# Designing a nanobody against a DUF7716 domain-containing protein

The target is a DUF7716 domain-containing protein from Gammaproteobacteria.

Target sequence: MKKMQGFTNLFSTVNSHTDNDWVYTKMDKWEEEPGNAIFYLISEEEIDDLEEDDKTVENSAGELIPKSLEKENVETWLDVQTLQAIFEVIQKKVTAPDNDILIRAINHYREYDDFMEG

Starting nanobody, numbered sequentially along the chain: DVQLVESGGGLVQAGGSLRLSCAASGFTFSDNKMYWGRQAPGKGREWVSFIFHKSGRTAYASSVKGRFTISRDNAKNTLYLQMNNLKPEDTALYYCAKNEYESKKPRRSWGQGTQVTVSS

A model of the two together, with the target as the first chain:
């Protein structure tokens, strides 16, 4: 499990990541202050291992999360491959995109289940 | 009830082409992002390509970009992978896949796979 503080750290980590893991976040923090949100990269195998060891809890949405993150009430947000694709589409149309356009592209995808066109 | 059945694999010479198919059932195919993965002998699974349901936009792993083309036919509930200029390192069991949005944890569903073997 890898913790990523802030959107810049998420962006750089996802672009260098080779596995298609899931990203979890505090959804209220993402909605209020996405630039400073906290993200966790957690594989399906890691969740399964934690569950086997009785180290998972259900969050308020009924989703299994690591017990160590219970107080944060994190939720599944997006997978790495989807994030890479969202960023690639924007980068093809906008030179050196800032965090604001990347965040809007993510929010567009989450709302419409489709890419934002630059 | 999700079923994904791959076909079209086989033995092919380096530089050759194959077209893989994935027959999908048990879910609304046209509402789902779909993708291909592969697993070479003695290696872990890696993603190959995916296609979005609304836009038809695609993405490719760097190892296959420019050689492979993903496509879909929503009327036939079928996903395709056109593989051109095949190399011995493309030898793998190829799977089609979708994400499962179950209530407790995210998962991917994979088919049983179709073998692609590229000889030199």
């Amino acid at each position: 499990m890898k913790k990523m503080q802030g959107f810049t750290n998420l962006f750089s980590t996802v672009n260098s990541h080779t596995d298609n893991d899931w990203v979890y976040t505090k959804m209220d923090k993402w909605e209020e202050e996405p630039g400073n949100a906290i993200f966790y990269l957690i594989s399906e195998e890691e969740i399964d291992d934690l569950e086997e060891d009785d180290k998972t809890v259900e969050n308020s949405a009924g989703e299994l999360i690591p017990k160590s993150l219970e107080k944060e009430n994190v939720e599944t947000w997006l997978d790495v491959q989807t994030l890479q694709a969202i960023f690639e589409v924007i980068q093809k149309k906008v030179t050196a995109p800032d965090n604001d356009i990347l965040i809007r592209a993510i929010n567009h995808y989450r709302e419409y289940d489709d890419f934002m066109e630059g | 009830d999700v079923q994904l059945v791959e076909s079209g694999g086989g033995l092919v010479q380096a530089g050759g082409s194959l077209r893989l198919s994935c027959a999908a059932s048990g879910f609304t195919f046209s509402d789902n992002k779909m993708y291909w993965g592969r697993q070479a002998p003695g290696k872990g699974r890696e993603w190959v390509s995916f296609i979005f349901h609304k836009s038809g936009r695609t993405a490719y792993a760097s190892s296959v970009k420019g050689r492979f083309t993903i496509s879909r036919d929503n009327a036939k509930n079928t996903l395709y992978l056109q593989m051109n200029n095949l190399k011995p390192e493309d030898t793998a069991l190829y799977y089609c896949a979708k994400n499962e949005y179950e209530s407790k944890k995210p998962r991917r569903s994979w088919g049983q796979g179709t073998q692609v073997t590229v000889s030199s």

All structures and binding outcomes here are computational estimates, and none has been measured.

## The CDR3 and CDR2 loops

Is the Lys104Val variant predicted to bind better or worse than the starting nanobody?

Result: Worse; predicted binding drops. In CDR3, Lys104 forms a salt bridge with target Glu58 and meets target Leu64 through packing and a backbone hydrogen bond. The valine variant yields no reliable pose, so its contacts cannot explain the drop. The start remains the working design.

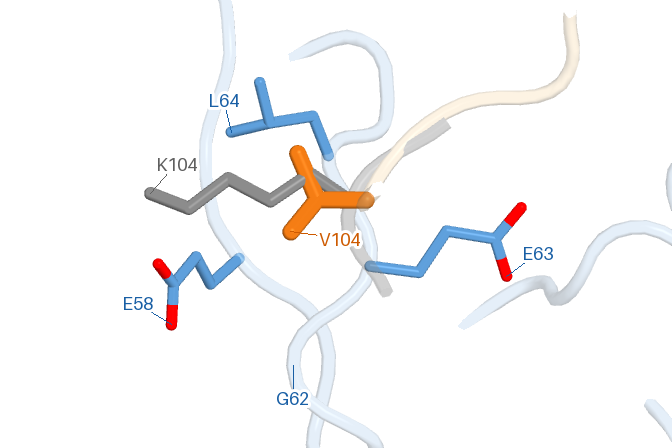
Lys104Val, with the old side chain in gray, the new one in orange, and target Glu58, Gly62, Glu63 and Leu64 in blue. These views use one predicted model apiece and draw its polar contacts as dashes; some don't hold up in repeat predictions, and the text doesn't count them.

Should Ala59Tyr bind the target less or more tightly?

Result: Far more tightly, by prediction, and it becomes the working design. In CDR2, Ala59 only grazes target Ala85. Tyrosine lies against target Val89, Asp114, Phe115 and Glu117 and hydrogen-bonds to Asp114. A ring with a polar tip probably suits this partly hydrophobic, partly acidic patch.

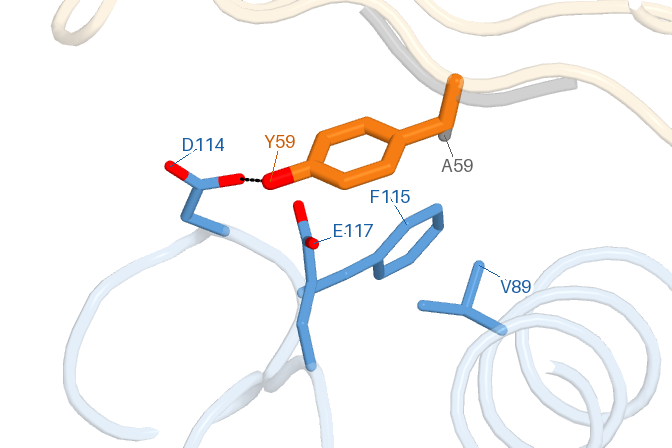
Ala59Tyr beside target Val89, Asp114, Phe115 and Glu117, with the old binder laid onto the new pose.

What does His53Arg + Arg108Leu do to binding?

Result: It greatly impairs predicted binding and is set aside. In CDR2, Arg53 gains a salt bridge with target Asp113, which histidine hardly reaches. In CDR3, Leu108 keeps a backbone hydrogen bond to target Glu44 but loses the salt bridge there, along with contacts to target Asn20 and Trp22. Neither substitution can be blamed alone.

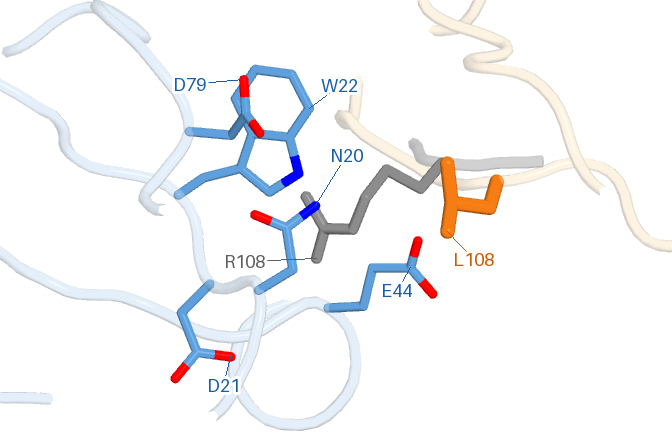
Arg108Leu beside target Asn20, Trp22 and Glu44.

True or false: Lys104Leu strengthens binding?

Result: False; predicted binding gets much weaker, and lysine stays. Leucine preserves the packing and backbone bond with target Leu64 but loses the salt bridge to target Glu58. Charge need not be the explanation, since a branched side chain may fit poorly where a slender, flexible one lies.

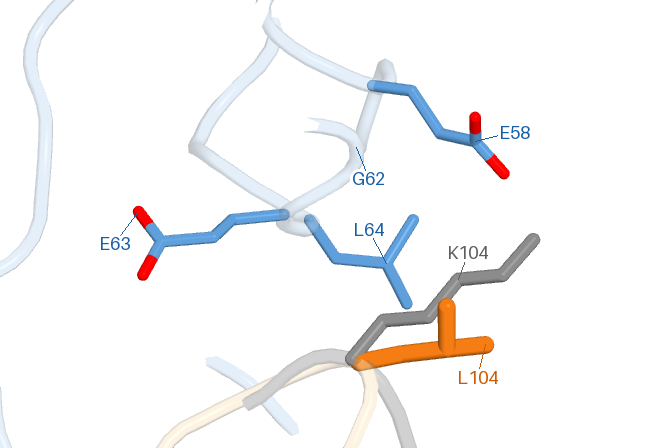
Lys104Leu beside target Glu58 and Leu64.

Which word fits binding with Glu102Ile + Ser103Gly, stronger or weaker?

Result: Stronger in the prediction, and both join the working design. Before and after, CDR3 position 102 has no stable target contact and 103 only brushes target Leu64, so contacts do not explain the gain. Less negative charge near an acidic target might help, as might a more flexible loop.

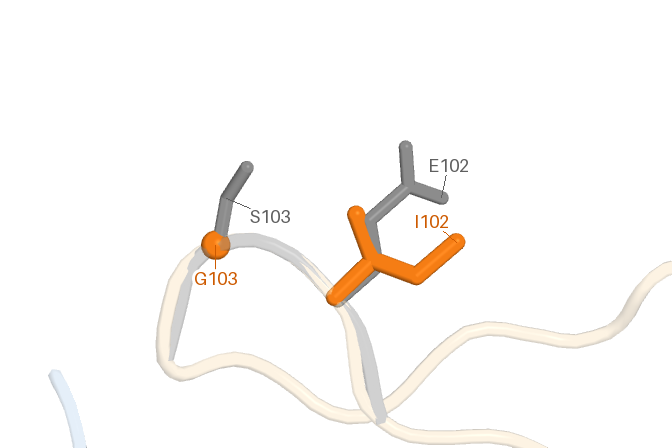
Glu102Ile + Ser103Gly, with no target residue close enough to be drawn.

## Around target Phe115 and Trp22

Does Phe52Leu bind better or worse than the working design?

Result: Neither; predicted binding is about the same, and phenylalanine stays. Leucine in this CDR2 position still rests against target Tyr109, Asp114 and Phe115, though no longer Asp113. Binder Lys33 trades contacts with target Tyr109 and Asp113 for Asp79 and Thr82, which may compensate.

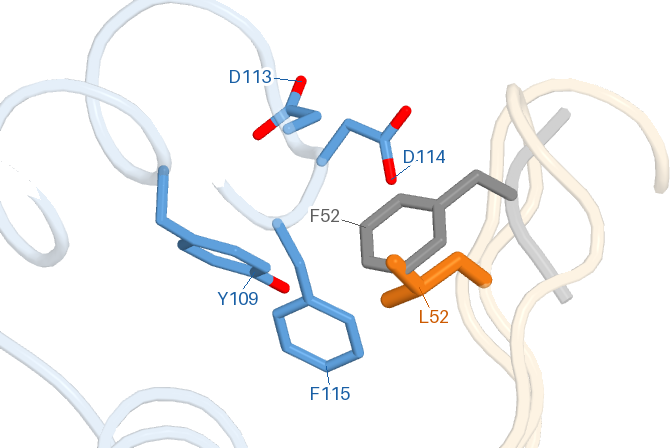
Phe52Leu beside target Tyr109, Asp113, Asp114 and Phe115.

Would Tyr59Ile hold the target less or more tightly?

Result: Less tightly, as computed, so tyrosine remains. Isoleucine keeps the hydrophobic contacts with target Val89 and Phe115 but loses Asp114 and Glu117, including the hydrogen bond. Covering only the nonpolar half of the patch appears insufficient.

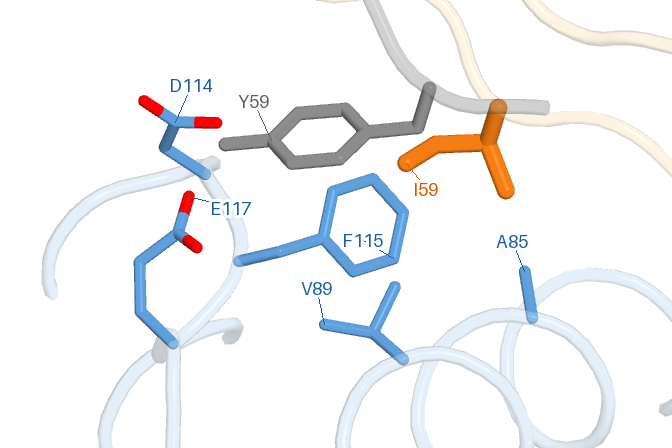
Tyr59Ile beside target Val89, Asp114, Phe115 and Glu117.

How does Asn99Asp affect binding?

Result: It has essentially no predicted effect and is not kept. In CDR3, Asn99 leans on target Trp22 and hydrogen-bonds to target Asp79, whereas aspartate only skims Trp22. New contacts from binder Arg108 to target Thr82 and from binder Trp110 to target Asn20 may offset the loss.

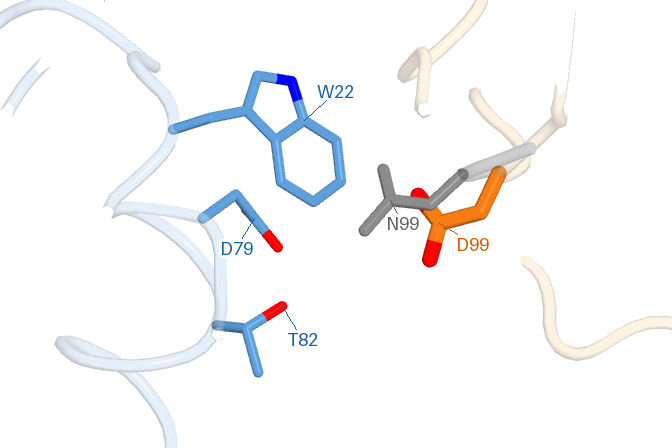
Asn99Asp beside target Trp22, Asp79 and Thr82.

Is it true that Tyr101Phe + Arg108Leu strengthens binding?

Result: No; predicted binding is essentially unchanged, and the working design stands. Either ring at CDR3 position 101 contacts target Glu63. Leu108 loses target Asn20 while keeping its backbone bond to Glu44. The pose shifts and binder Tyr35 picks up Asn20, so gains and losses may cancel.

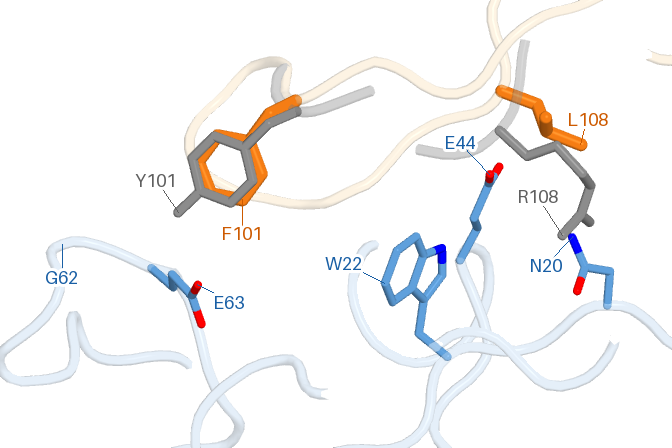
Tyr101Phe + Arg108Leu beside target Asn20, Trp22, Glu44 and Glu63.

Is binding stronger or weaker with Tyr59Asn?

Result: Much weaker, by prediction, and the variant is dropped. Asparagine makes no lasting contact, giving up tyrosine's hold on target Val89, Asp114, Phe115 and Glu117. Although it can form hydrogen bonds, it is probably too short to reach Asp114 and too polar for the hydrophobic surface.

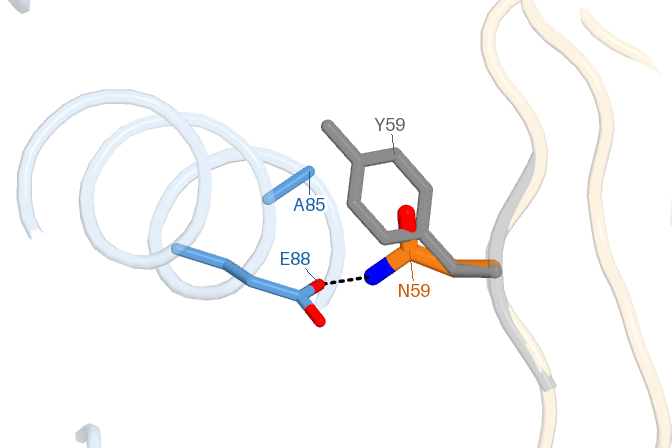
Tyr59Asn beside target Ala85 and Glu88, with the old binder laid onto the new pose.

Does Arg57Tyr + Pro106Thr bind better or worse?

Result: Worse; modelled binding drops, and neither is kept. In CDR2, Tyr57 exchanges a salt bridge with target Asp114 for packing against Ala85, Val89 and Phe115 and a hydrogen bond to Glu88. In CDR3, Thr106 retains proline's contacts with target Trp22 and Thr76 but loses Tyr24. The pose also moves, and the two effects cannot be separated.

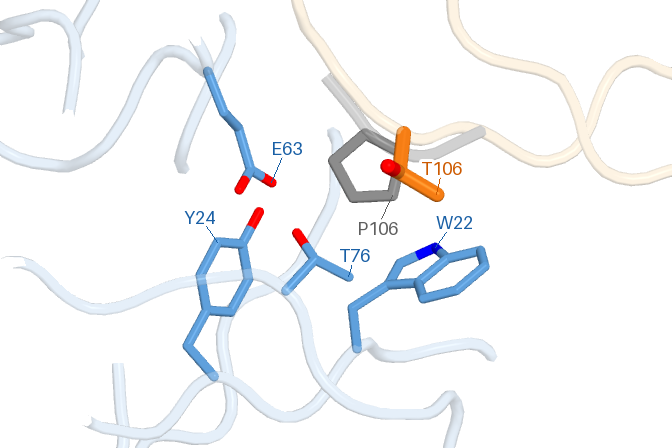
Pro106Thr beside target Trp22, Tyr24, Glu63 and Thr76.

## Polar contacts and the packing beside them

Should Arg108Gln bind less or more tightly?

Result: More tightly in the prediction, and it enters the working design. Arginine lies against target Asn20 and bonds to its backbone. Glutamine hydrogen-bonds to both target Asn20 and Gln81 while preserving the backbone bond to Glu44. A neutral amide, able to donate and accept hydrogen bonds, plausibly suits these two amide partners.

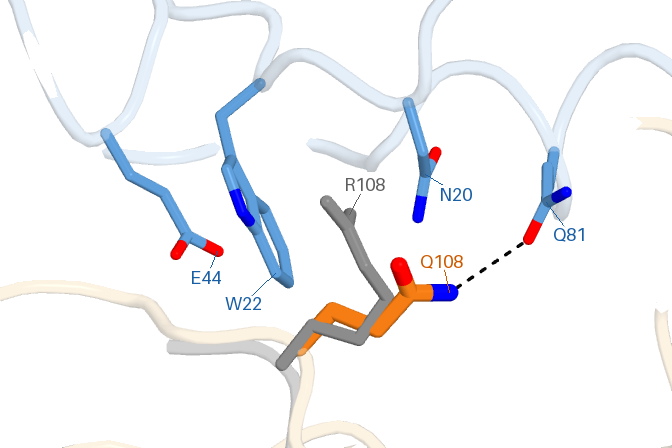
Arg108Gln beside target Asn20, Trp22, Glu44 and Gln81.

What does Ser55Asp do to binding?

Result: It sharply impairs predicted binding, so serine stays. In CDR2, Ser55 hydrogen-bonds to target Asp114. Aspartate replaces that bond with two negative charges close together, which probably repel. Binder Tyr59 also loses its packing against target Val89.

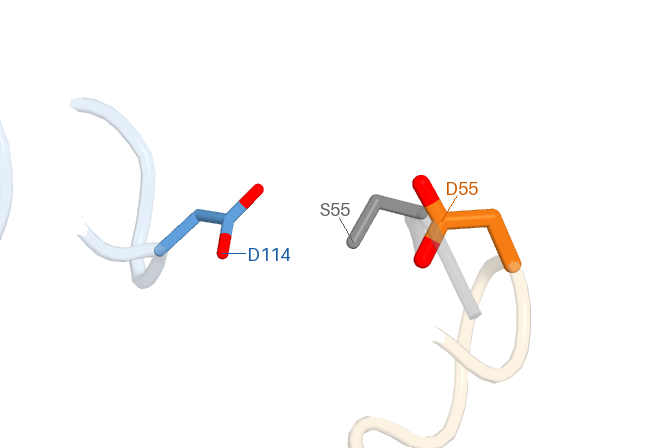
Ser55Asp beside target Asp114.

True or false: Lys104Met strengthens binding?

Result: False; computed binding is essentially unchanged, and lysine is retained. Like leucine, methionine keeps both interactions with target Leu64 and loses the Glu58 salt bridge. That bridge therefore seems dispensable, and an unbranched shape may matter more, although the two variants come from different working designs.

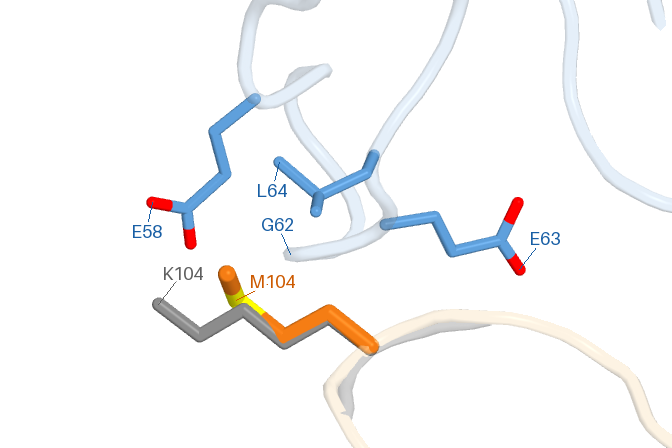
Lys104Met beside target Glu58 and Leu64.

Which describes binding with Tyr59Ala, stronger or weaker?

Result: Weaker, as modelled, so tyrosine stays. Alanine touches only target Phe115, losing Val89, Asp114 and Glu117. Binder Arg57 settles against the two acidic residues, but apparently cannot replace the ring and its hydrogen bond.

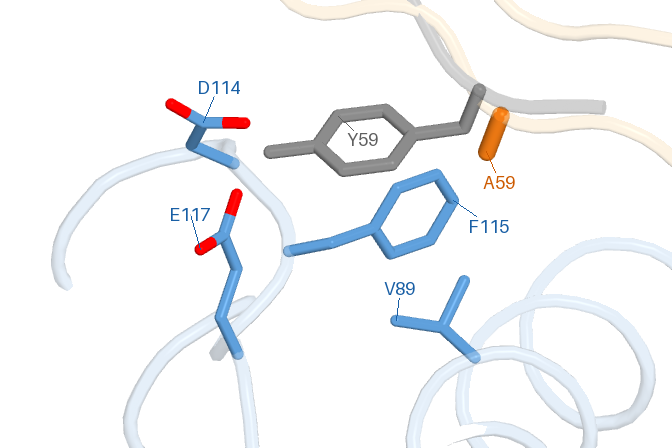
Tyr59Ala beside target Val89, Asp114, Phe115 and Glu117.

Would Phe50Leu + Ser55His bind better or worse than the working design?

Result: Worse; predicted binding falls, and this CDR2 pair is set aside. Leu50 keeps target Phe115 but loses Ala85, while His55 scarcely meets target Asp114, serine's hydrogen-bond partner. Reduced packing, the missing bond or both could be responsible.

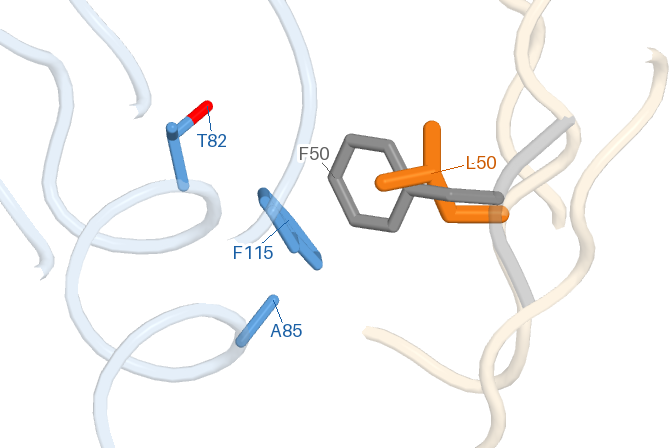
Phe50Leu beside target Thr82, Ala85 and Phe115.

Does Tyr59Phe hold the target less or more tightly?

Result: Far less tightly, by prediction, and it is not kept. Without the hydroxyl, the ring still contacts target Val89 and Phe115 but leaves Asp114 and Glu117 for Ala85 and Glu88. Contacts elsewhere rearrange too, suggesting that tyrosine's hydrogen bond helps position both the ring and the surrounding interface.

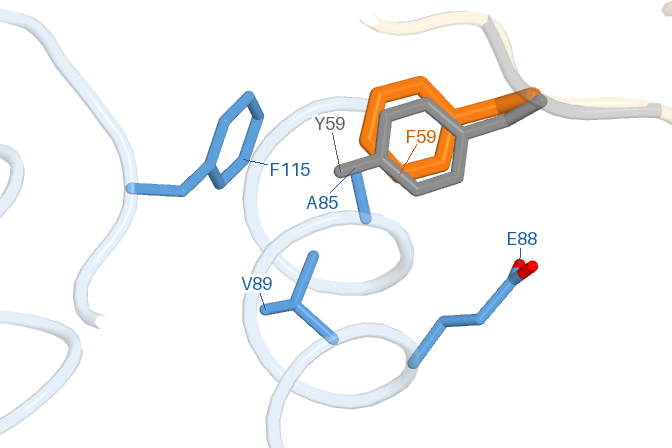
Tyr59Phe beside target Ala85, Glu88, Val89 and Phe115, with the old binder laid onto the new pose.

How does Gln108Asn affect binding?

Result: Predicted binding is about the same, and glutamine stays. The shorter amide loses target Gln81, but bonds to the side chain and backbone of Asn20, rests against Trp22 and keeps the backbone bond to Glu44. Either amide seems to serve.

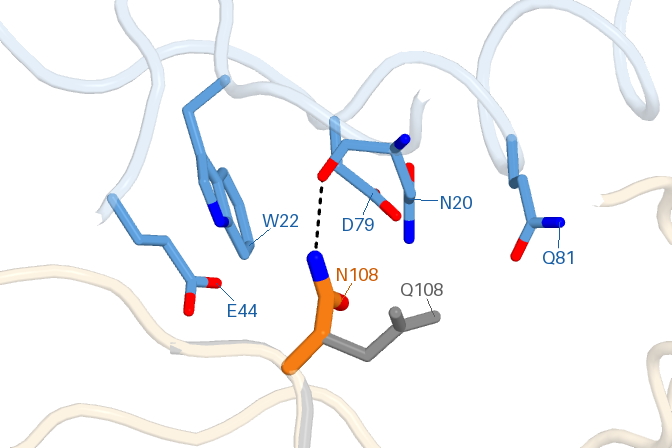
Gln108Asn beside target Asn20, Trp22, Glu44 and Gln81.

## What this target wants from a binder

The best design carries Ala59Tyr + Glu102Ile + Ser103Gly + Arg108Gln and is predicted to bind far better than the start.

Final sequence: DVQLVESGGGLVQAGGSLRLSCAASGFTFSDNKMYWGRQAPGKGREWVSFIFHKSGRTYYASSVKGRFTISRDNAKNTLYLQMNNLKPEDTALYYCAKNEYIGKKPRQSWGQGTQVTVSS

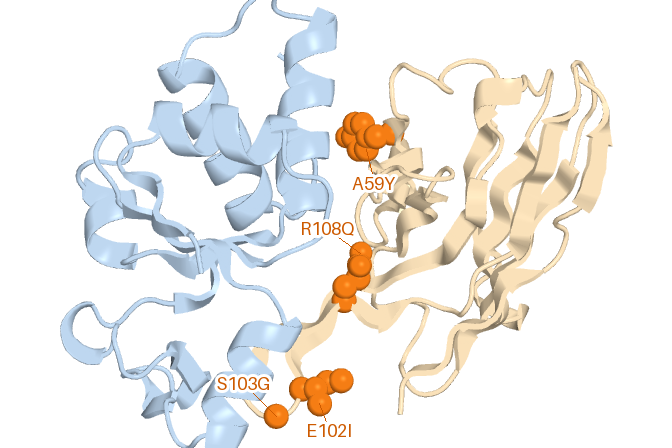
The whole final complex, with the target in pale blue, the binder in pale orange and the side chains that differ from the start as orange spheres.

Above all, the predictions favor tyrosine at binder position 59, with its ring against target Val89 and Phe115 and its hydroxyl at Asp114. Nearby, they favor keeping hydrophobic side chains at 50 and 52, where 52 tolerates leucine, and keeping small, polar Ser55 and positive Arg57 facing target Asp114.

In CDR3, they favor a long, unbranched side chain at 104 along target Leu64, a neutral amide at 108 beside target Asn20, and Ile102 with Gly103 as a pair. Binder Pro106 covers target Trp22 and Tyr24, though it, Phe50 and Arg57 are varied only in pairs. Binder Lys105 and Arg107, never varied, supply modelled salt bridges to target Asp48.

The predictions argue against a negative charge at 55, valine or leucine at 104, and any of the tested replacements for Tyr59, even phenylalanine.